Biochemist: The target is a Streptomyces protein containing a three-helix bundle dimerization domain: MATDPREDEAIRGVYEQLKAAYGETHSPGDIQAVVAGACAVFGDGPVRDFIPILVEHRARRILDGASG

The starting binder is a nanobody, numbered sequentially along its chain: QVQLVESGGGLVQTGGSLRLSCAASGRTSSTYSVGWFRQAPGKEREFVSSIYLKFGIPFYANSVKGRFTISRDNAKNTVYLQMNSLKAEDTAVYYCAAAVRGRYSSSPASAYDYWGQGTQVTVSS

Folding the sequences together gives this model.
């Protein structure tokens, strides 16, 4: 997703957290698809400090609704 | 093995519309996501849109939000990209791609395991 190694590490952390939280109802492929899509939504912004938090928040909303 | 065939490309004027189709065949039941990417001459391949197939949730690059809509027809194993309000910068070869492996990927394109041959979209002013 990101060219910044620190941002990429943070997004990988988000993926791992979501896998732990939603892995009983969602496959790793489902979670990767949602994380990657969420990253694309926020990926062009000039302010990057909150991108991993925003990605996690959007991904959780999707996974919570999808598990419904 | 998943085989993907794009169609629907062509020449269109600025402001016009096209609908691309990505027909999938083979072992499609394991596909988690179908994505659209594009590559203009001399540029890197870039993400355009994807759909998370389990629940039909779409994602869009900022450059196409509000203009492009991704959708699917599960009965036909086909994903569509409706492209409206086309601009010259949308000129590119458009590829569809299928993701079947569940793994973290640091770039959008590397998450996709199978790729189509591409369809040309040319937007003239």
């Amino acid at each position: 997703m990101a060219t910044d190694p620190r941002e990429d590490e943070a997004i990988r952390g988000v993926y791992e957290q979501l896998k732990a939280a939603y892995g009983e109802t969602h496959s790793p492929g489902d979670i990767q698809a949602v994380v990657a899509g969420a990253c694309a939504v926020f990926g062009d912004g000039p302010v990057r400090d909150f991108i991993p938090i925003l990605v996690e928040h959007r991904a959780r909303r999707i996974l919570d609704g999808a598990s419904g | 093995q998943v085989q993907l065939v794009e169609s629907g490309g062509g020449l269109v004027q600025t402001g016009g519309s096209l609908r691309l189709s990505c027909a999938a065949s083979g072992r499609t039941s394991s596909t988690y996501s179908v994505g659209w990417f594009r590559q203009a001459p001399g540029k890197e391949r870039e993400f355009v849109s994807s759909i998370y197939l389990k629940f039909g949730i779409p994602f869009y690059a900022n450059s196409v939000k509000g203009r492009f809509t991704i959708s699917r027809d599960n009965a036909k194993n086909t994903v569509y990209l409706q492209m409206n309000s086309l601009k010259a910068e949308d000129t590119a070869v458009y590829y569809c791609a299928a993701a079947v492996r569940g793994r973290y990927s640091s770039s959008p394109a590397s998450a996709y395991d199978y790729w189509g041959q591409g369809t040309q979209v040319t937007v003239s002013s």

Where is the site?

Structural biologist: It is largely helical, taking in target E7, D8, R12 and Y15, the stretch from G29 to G43, and R58 and I62. All structures and binding changes here are computed, not measured. The starting nanobody has no reliable placement on the target. Each variant is compared with the template, the best design so far.

Biochemist: How would you label I to M at binder position 57, in CDR2?

Structural biologist: Detrimental, by prediction. Neither side chain can be placed reliably, so contacts offer no explanation.

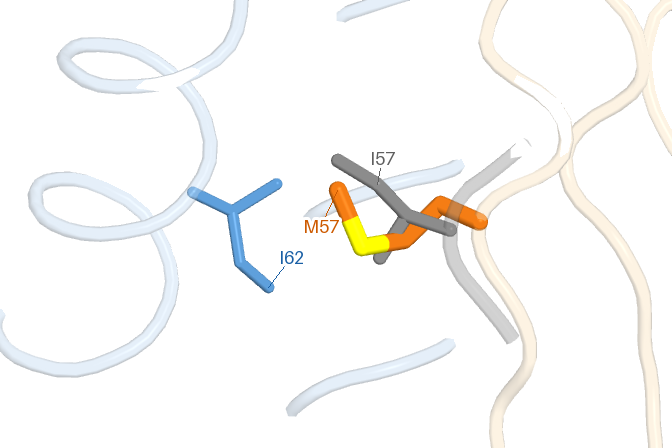
I to M at position 57 near target I62, with the old side chain gray, the new orange and target residues blue. Throughout, dashed lines are the polar contacts of just the one model drawn; the text follows the consensus of the predictions, so the two can differ.

Biochemist: Is F to I at 55, in CDR2, with S to F at 106, in CDR3, bad news?

Structural biologist: Yes, predicted binding is worse. The pose stays uncertain, and neither change can be singled out.

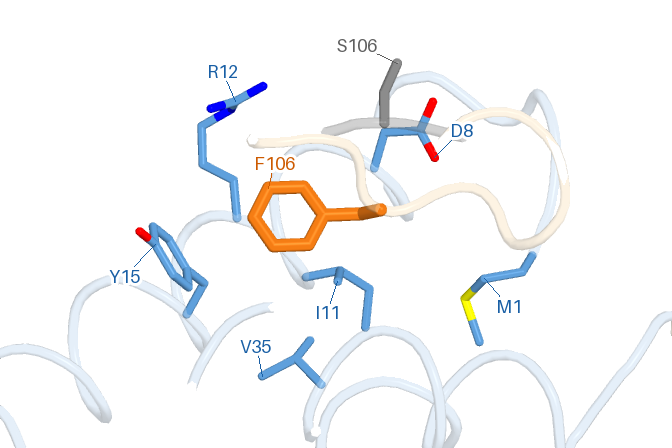
S to F at position 106, with target residues including D8, R12 and Y15.

Biochemist: Would I to V at 57 with F to P at 59, both in CDR2, help?

Structural biologist: Probably not; the model rates it worse. Proline restricts the backbone, but without a settled pose the cause is unknown.

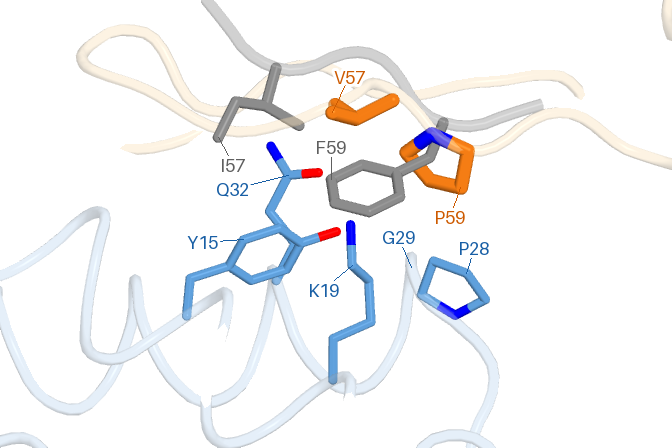
I to V at 57 and F to P at 59 near target Y15, K19 and Q32, with the old binder laid onto the new pose.

Biochemist: What is the verdict on R to I at 103 with A to L at 109, in CDR3?

Structural biologist: Predicted to be beneficial, and this becomes the template. A credible pose emerges, with binder L109 against target M1 and binder I103 grazing target Q32. Losing a charge or adding hydrophobic surface may help, but the changes' effects can't be separated.

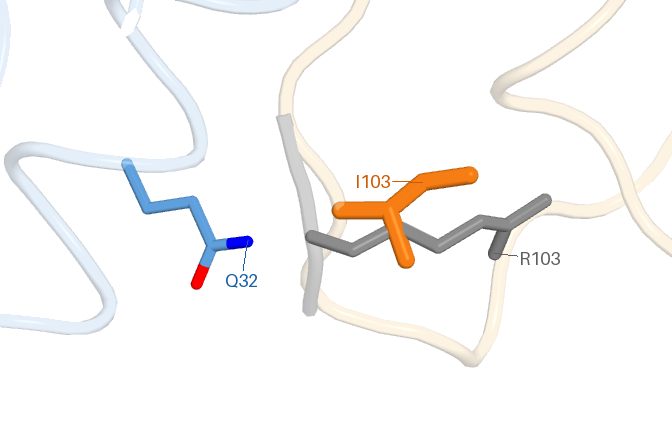
R to I at position 103 near target Q32, with the old binder laid onto the new pose.

Biochemist: Is F to Y at 59 a setback?

Structural biologist: Yes, a large predicted one. Binder F59 rests on target G37, A38, V41 and I62, and with tyrosine the pose becomes unreliable. That nonpolar patch probably has no partner for a hydroxyl.

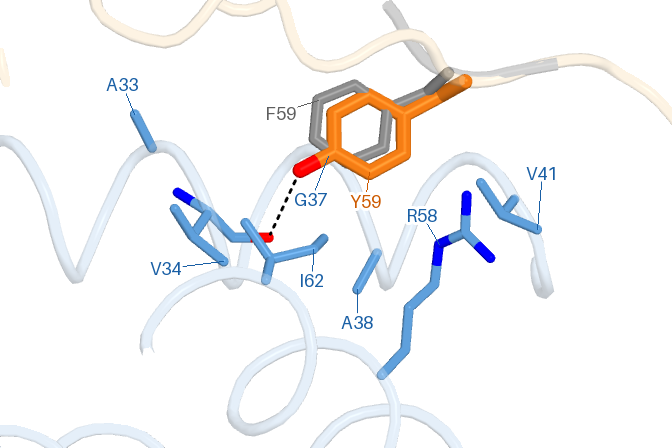
F to Y at position 59, with target residues including G37, A38, V41 and I62.

Biochemist: Would Y to P at 52, in CDR2, with S to T at 106 improve things?

Structural biologist: Probably not; it looks worse, with no dependable pose. Binder Y52 hydrogen-bonds to target D30 and touches A33, while binder S106 hydrogen-bonds to target E7 and D8. Proline lacks the hydroxyl and threonine adds a methyl; either could matter.

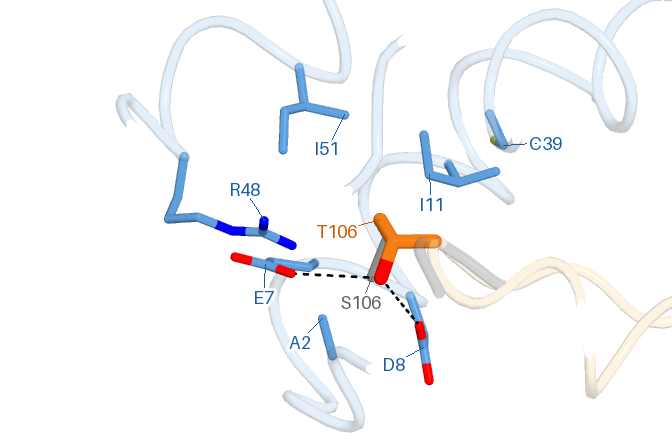
S to T at position 106, with target residues including E7, D8 and I11.

Biochemist: How do you classify Y to F at 52 with P to E at 108, in CDR3?

Structural biologist: Detrimental in the model, and the placement turns doubtful. Phenylalanine cannot hydrogen-bond to target D30, and glutamate puts a charge where binder P108 lies against target A40 and G43. Both are plausible costs.

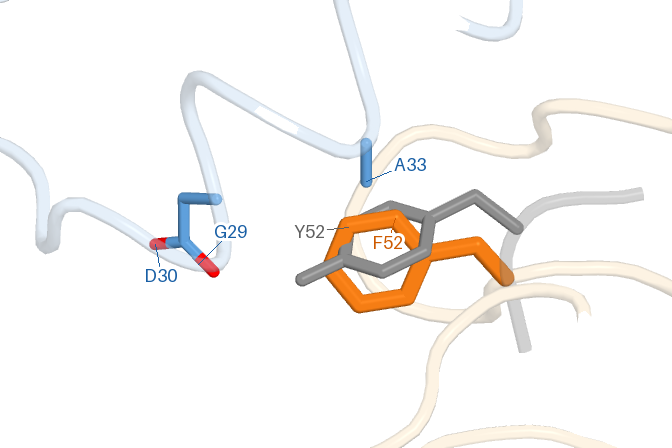
Y to F at position 52, with target G29, D30 and A33.

Biochemist: Does F to T at 59 with S to R at 106 hurt?

Structural biologist: Yes, predicted binding falls and the pose is unclear. Threonine offers the nonpolar patch less surface. Arginine might seem suited to target E7 and D8, but may be too long to replace serine's close hydrogen bonds.

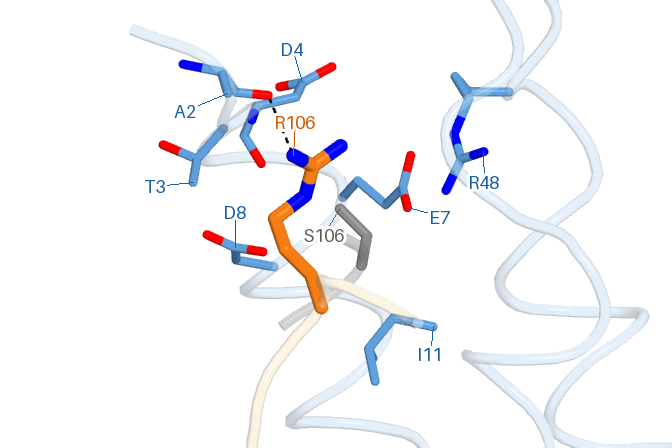
S to R at position 106, with target residues including D4, E7 and D8.

Biochemist: Would Y to F at 52 alone make the binder better?

Structural biologist: Probably not; it looks far worse, and no firm pose remains. Only the hydroxyl is removed, suggesting that its hydrogen bond to target D30 is important.

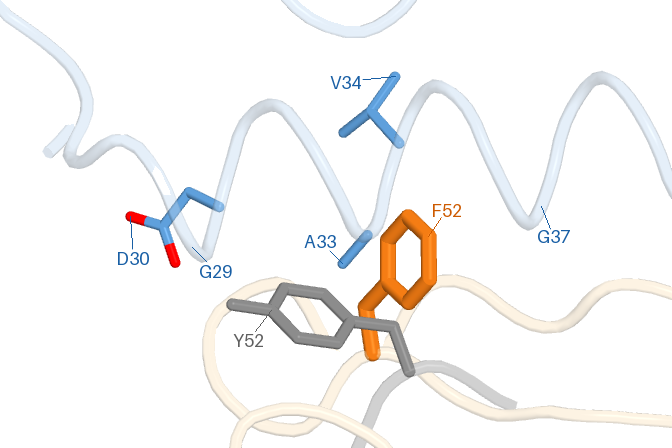
Y to F at position 52, with target residues including D30, A33 and V34.

Biochemist: Which label fits K to R at 54, in CDR2?

Structural biologist: Strongly detrimental, as computed. Binder K54 forms a salt bridge with target D30. Arginine keeps the charge yet leaves the pose uncertain, so its broader tip may fit poorly.

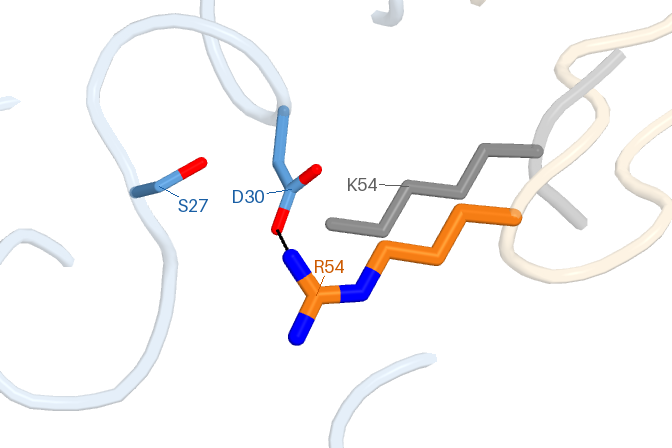
K to R at position 54, with target S27 and D30.

Biochemist: Is that same change bad news alongside L to I at 109?

Structural biologist: Yes, it is predicted to be worse. Neither the salt bridge to target D30 nor the contact with M1 can be trusted now. Arginine is the likelier cause, given its result alone.

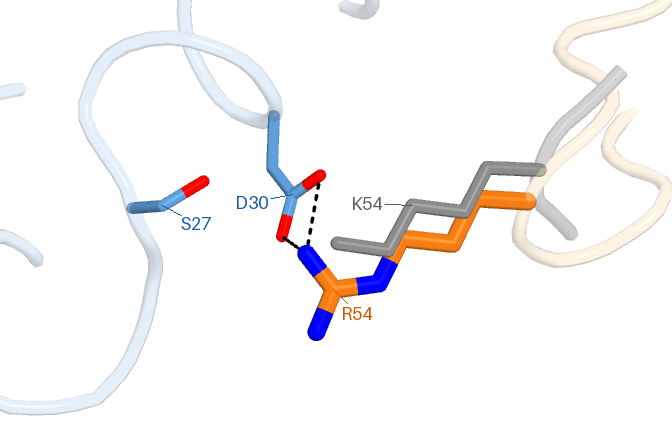
K to R at position 54 in the double variant, with target S27 and D30.

Biochemist: Would F to L at 59 with I to M at 103 do better?

Structural biologist: Probably not; it looks far worse and loses its defined pose. Leucine may cover the patch around target V41 less well than a flat ring, though methionine, replacing a marginal contact with target Q32, could contribute.

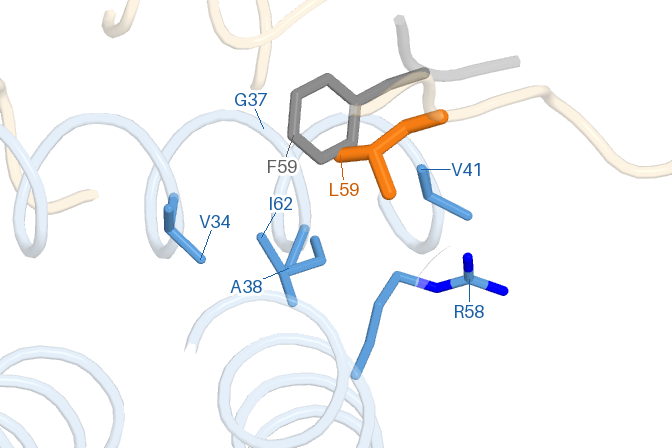
F to L at position 59, with target residues including G37, V41 and I62.

Biochemist: What is your call on I to P at 57 with F to Y at 59?

Structural biologist: Predicted to be very detrimental, with no convincing placement. Binder I57 leans on target I62 in the template. Tyrosine alone already costs heavily, so proline's share is unclear.

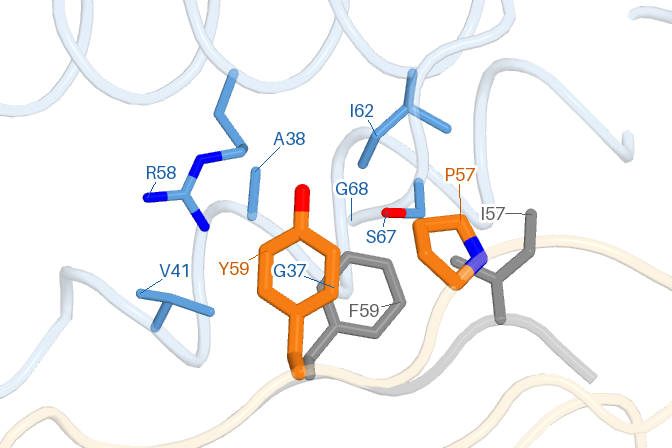
I to P at 57 and F to Y at 59 near target V41, R58 and I62, with the variant laid onto the earlier pose.

Biochemist: Is G to Q at 102, in CDR3, bad news?

Structural biologist: No, it is a large predicted gain, and the new template. Glycine offers only a backbone hydrogen bond to target Q32. Glutamine lies along Q32 and hydrogen-bonds both to it and to the backbone of target G29. Binder Y32 and the I103 backbone also gain hydrogen bonds to Q32, while binder S107 leaves target T3. This network plausibly anchors the loop.

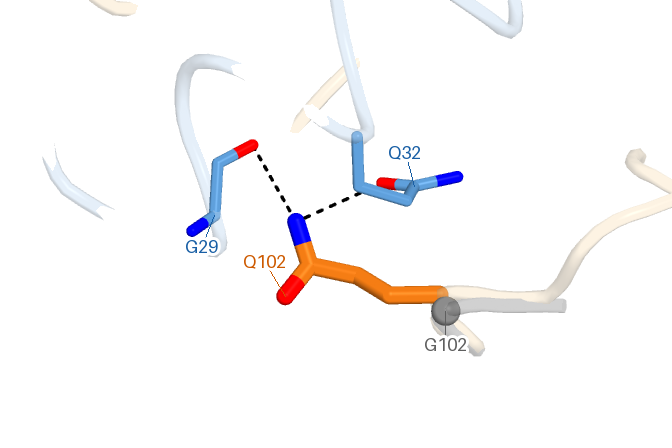
G to Q at position 102, with target G29 and Q32.

Biochemist: Would Y to F at 104, in CDR3, be an improvement?

Structural biologist: Probably, yes; it is modelled as better and becomes the template. Both rings sit against target R12, Y15 and Q32, so the contacts don't explain the gain. Perhaps this hydroxyl is costly to bury without a partner.

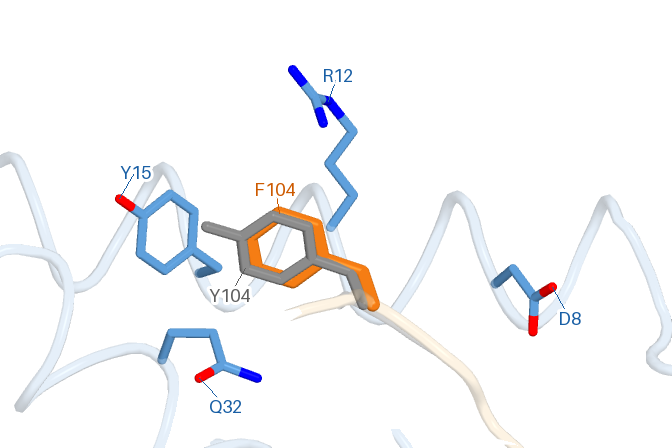
Y to F at position 104, with target D8, R12, Y15 and Q32.

Biochemist: How would you label L to V at 109?

Structural biologist: Neutral by prediction, so the template stays. In the current template, binder L109 has no lasting target contact, nor does valine in the variant. Binder E44 and S107 pick up contacts with target M1, without evident benefit.

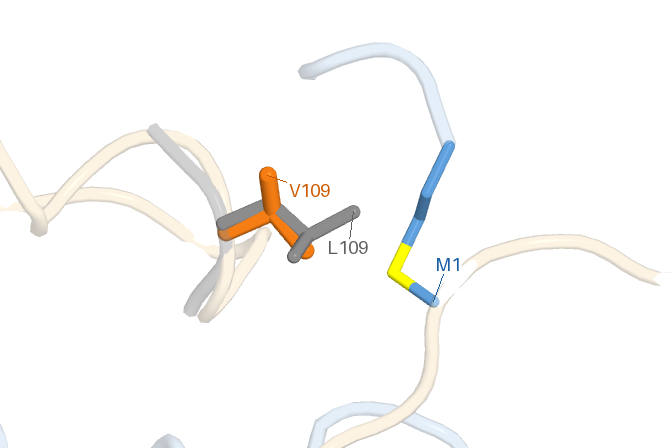
L to V at position 109, with target M1.

Biochemist: Which design comes out best?

Structural biologist: The one carrying Q102, I103, F104 and L109, predicted to bind far better than the start, with a confident interface: QVQLVESGGGLVQTGGSLRLSCAASGRTSSTYSVGWFRQAPGKEREFVSSIYLKFGIPFYANSVKGRFTISRDNAKNTVYLQMNSLKAEDTAVYYCAAAVRQIFSSSPLSAYDYWGQGTQVTVSS

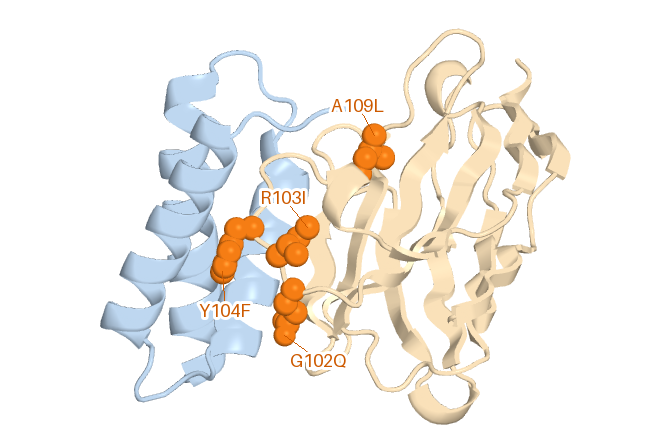
The final complex, target pale blue and binder pale orange, with side chains that differ from the start as orange spheres.

Biochemist: So what does this target want?

Structural biologist: The predictions favor nonpolar rings and closely fitted polar partners. Binder F59 covers target G37, A38, V41 and I62, flanked by binder F47, I57 and P108, while binder F104 meets target R12, Y15 and Q32. Target D30 favors tyrosine at binder position 52 and lysine at 54, and target G29 and Q32 favor glutamine at 102. Binder S106 suits target E7 and D8, though it is only ever changed in combination.

The predictions argue against a hydroxyl on the ring at 59 or 104, removing the one at 52, and arginine at 54. At this interface, even conservative swaps can carry a large predicted cost.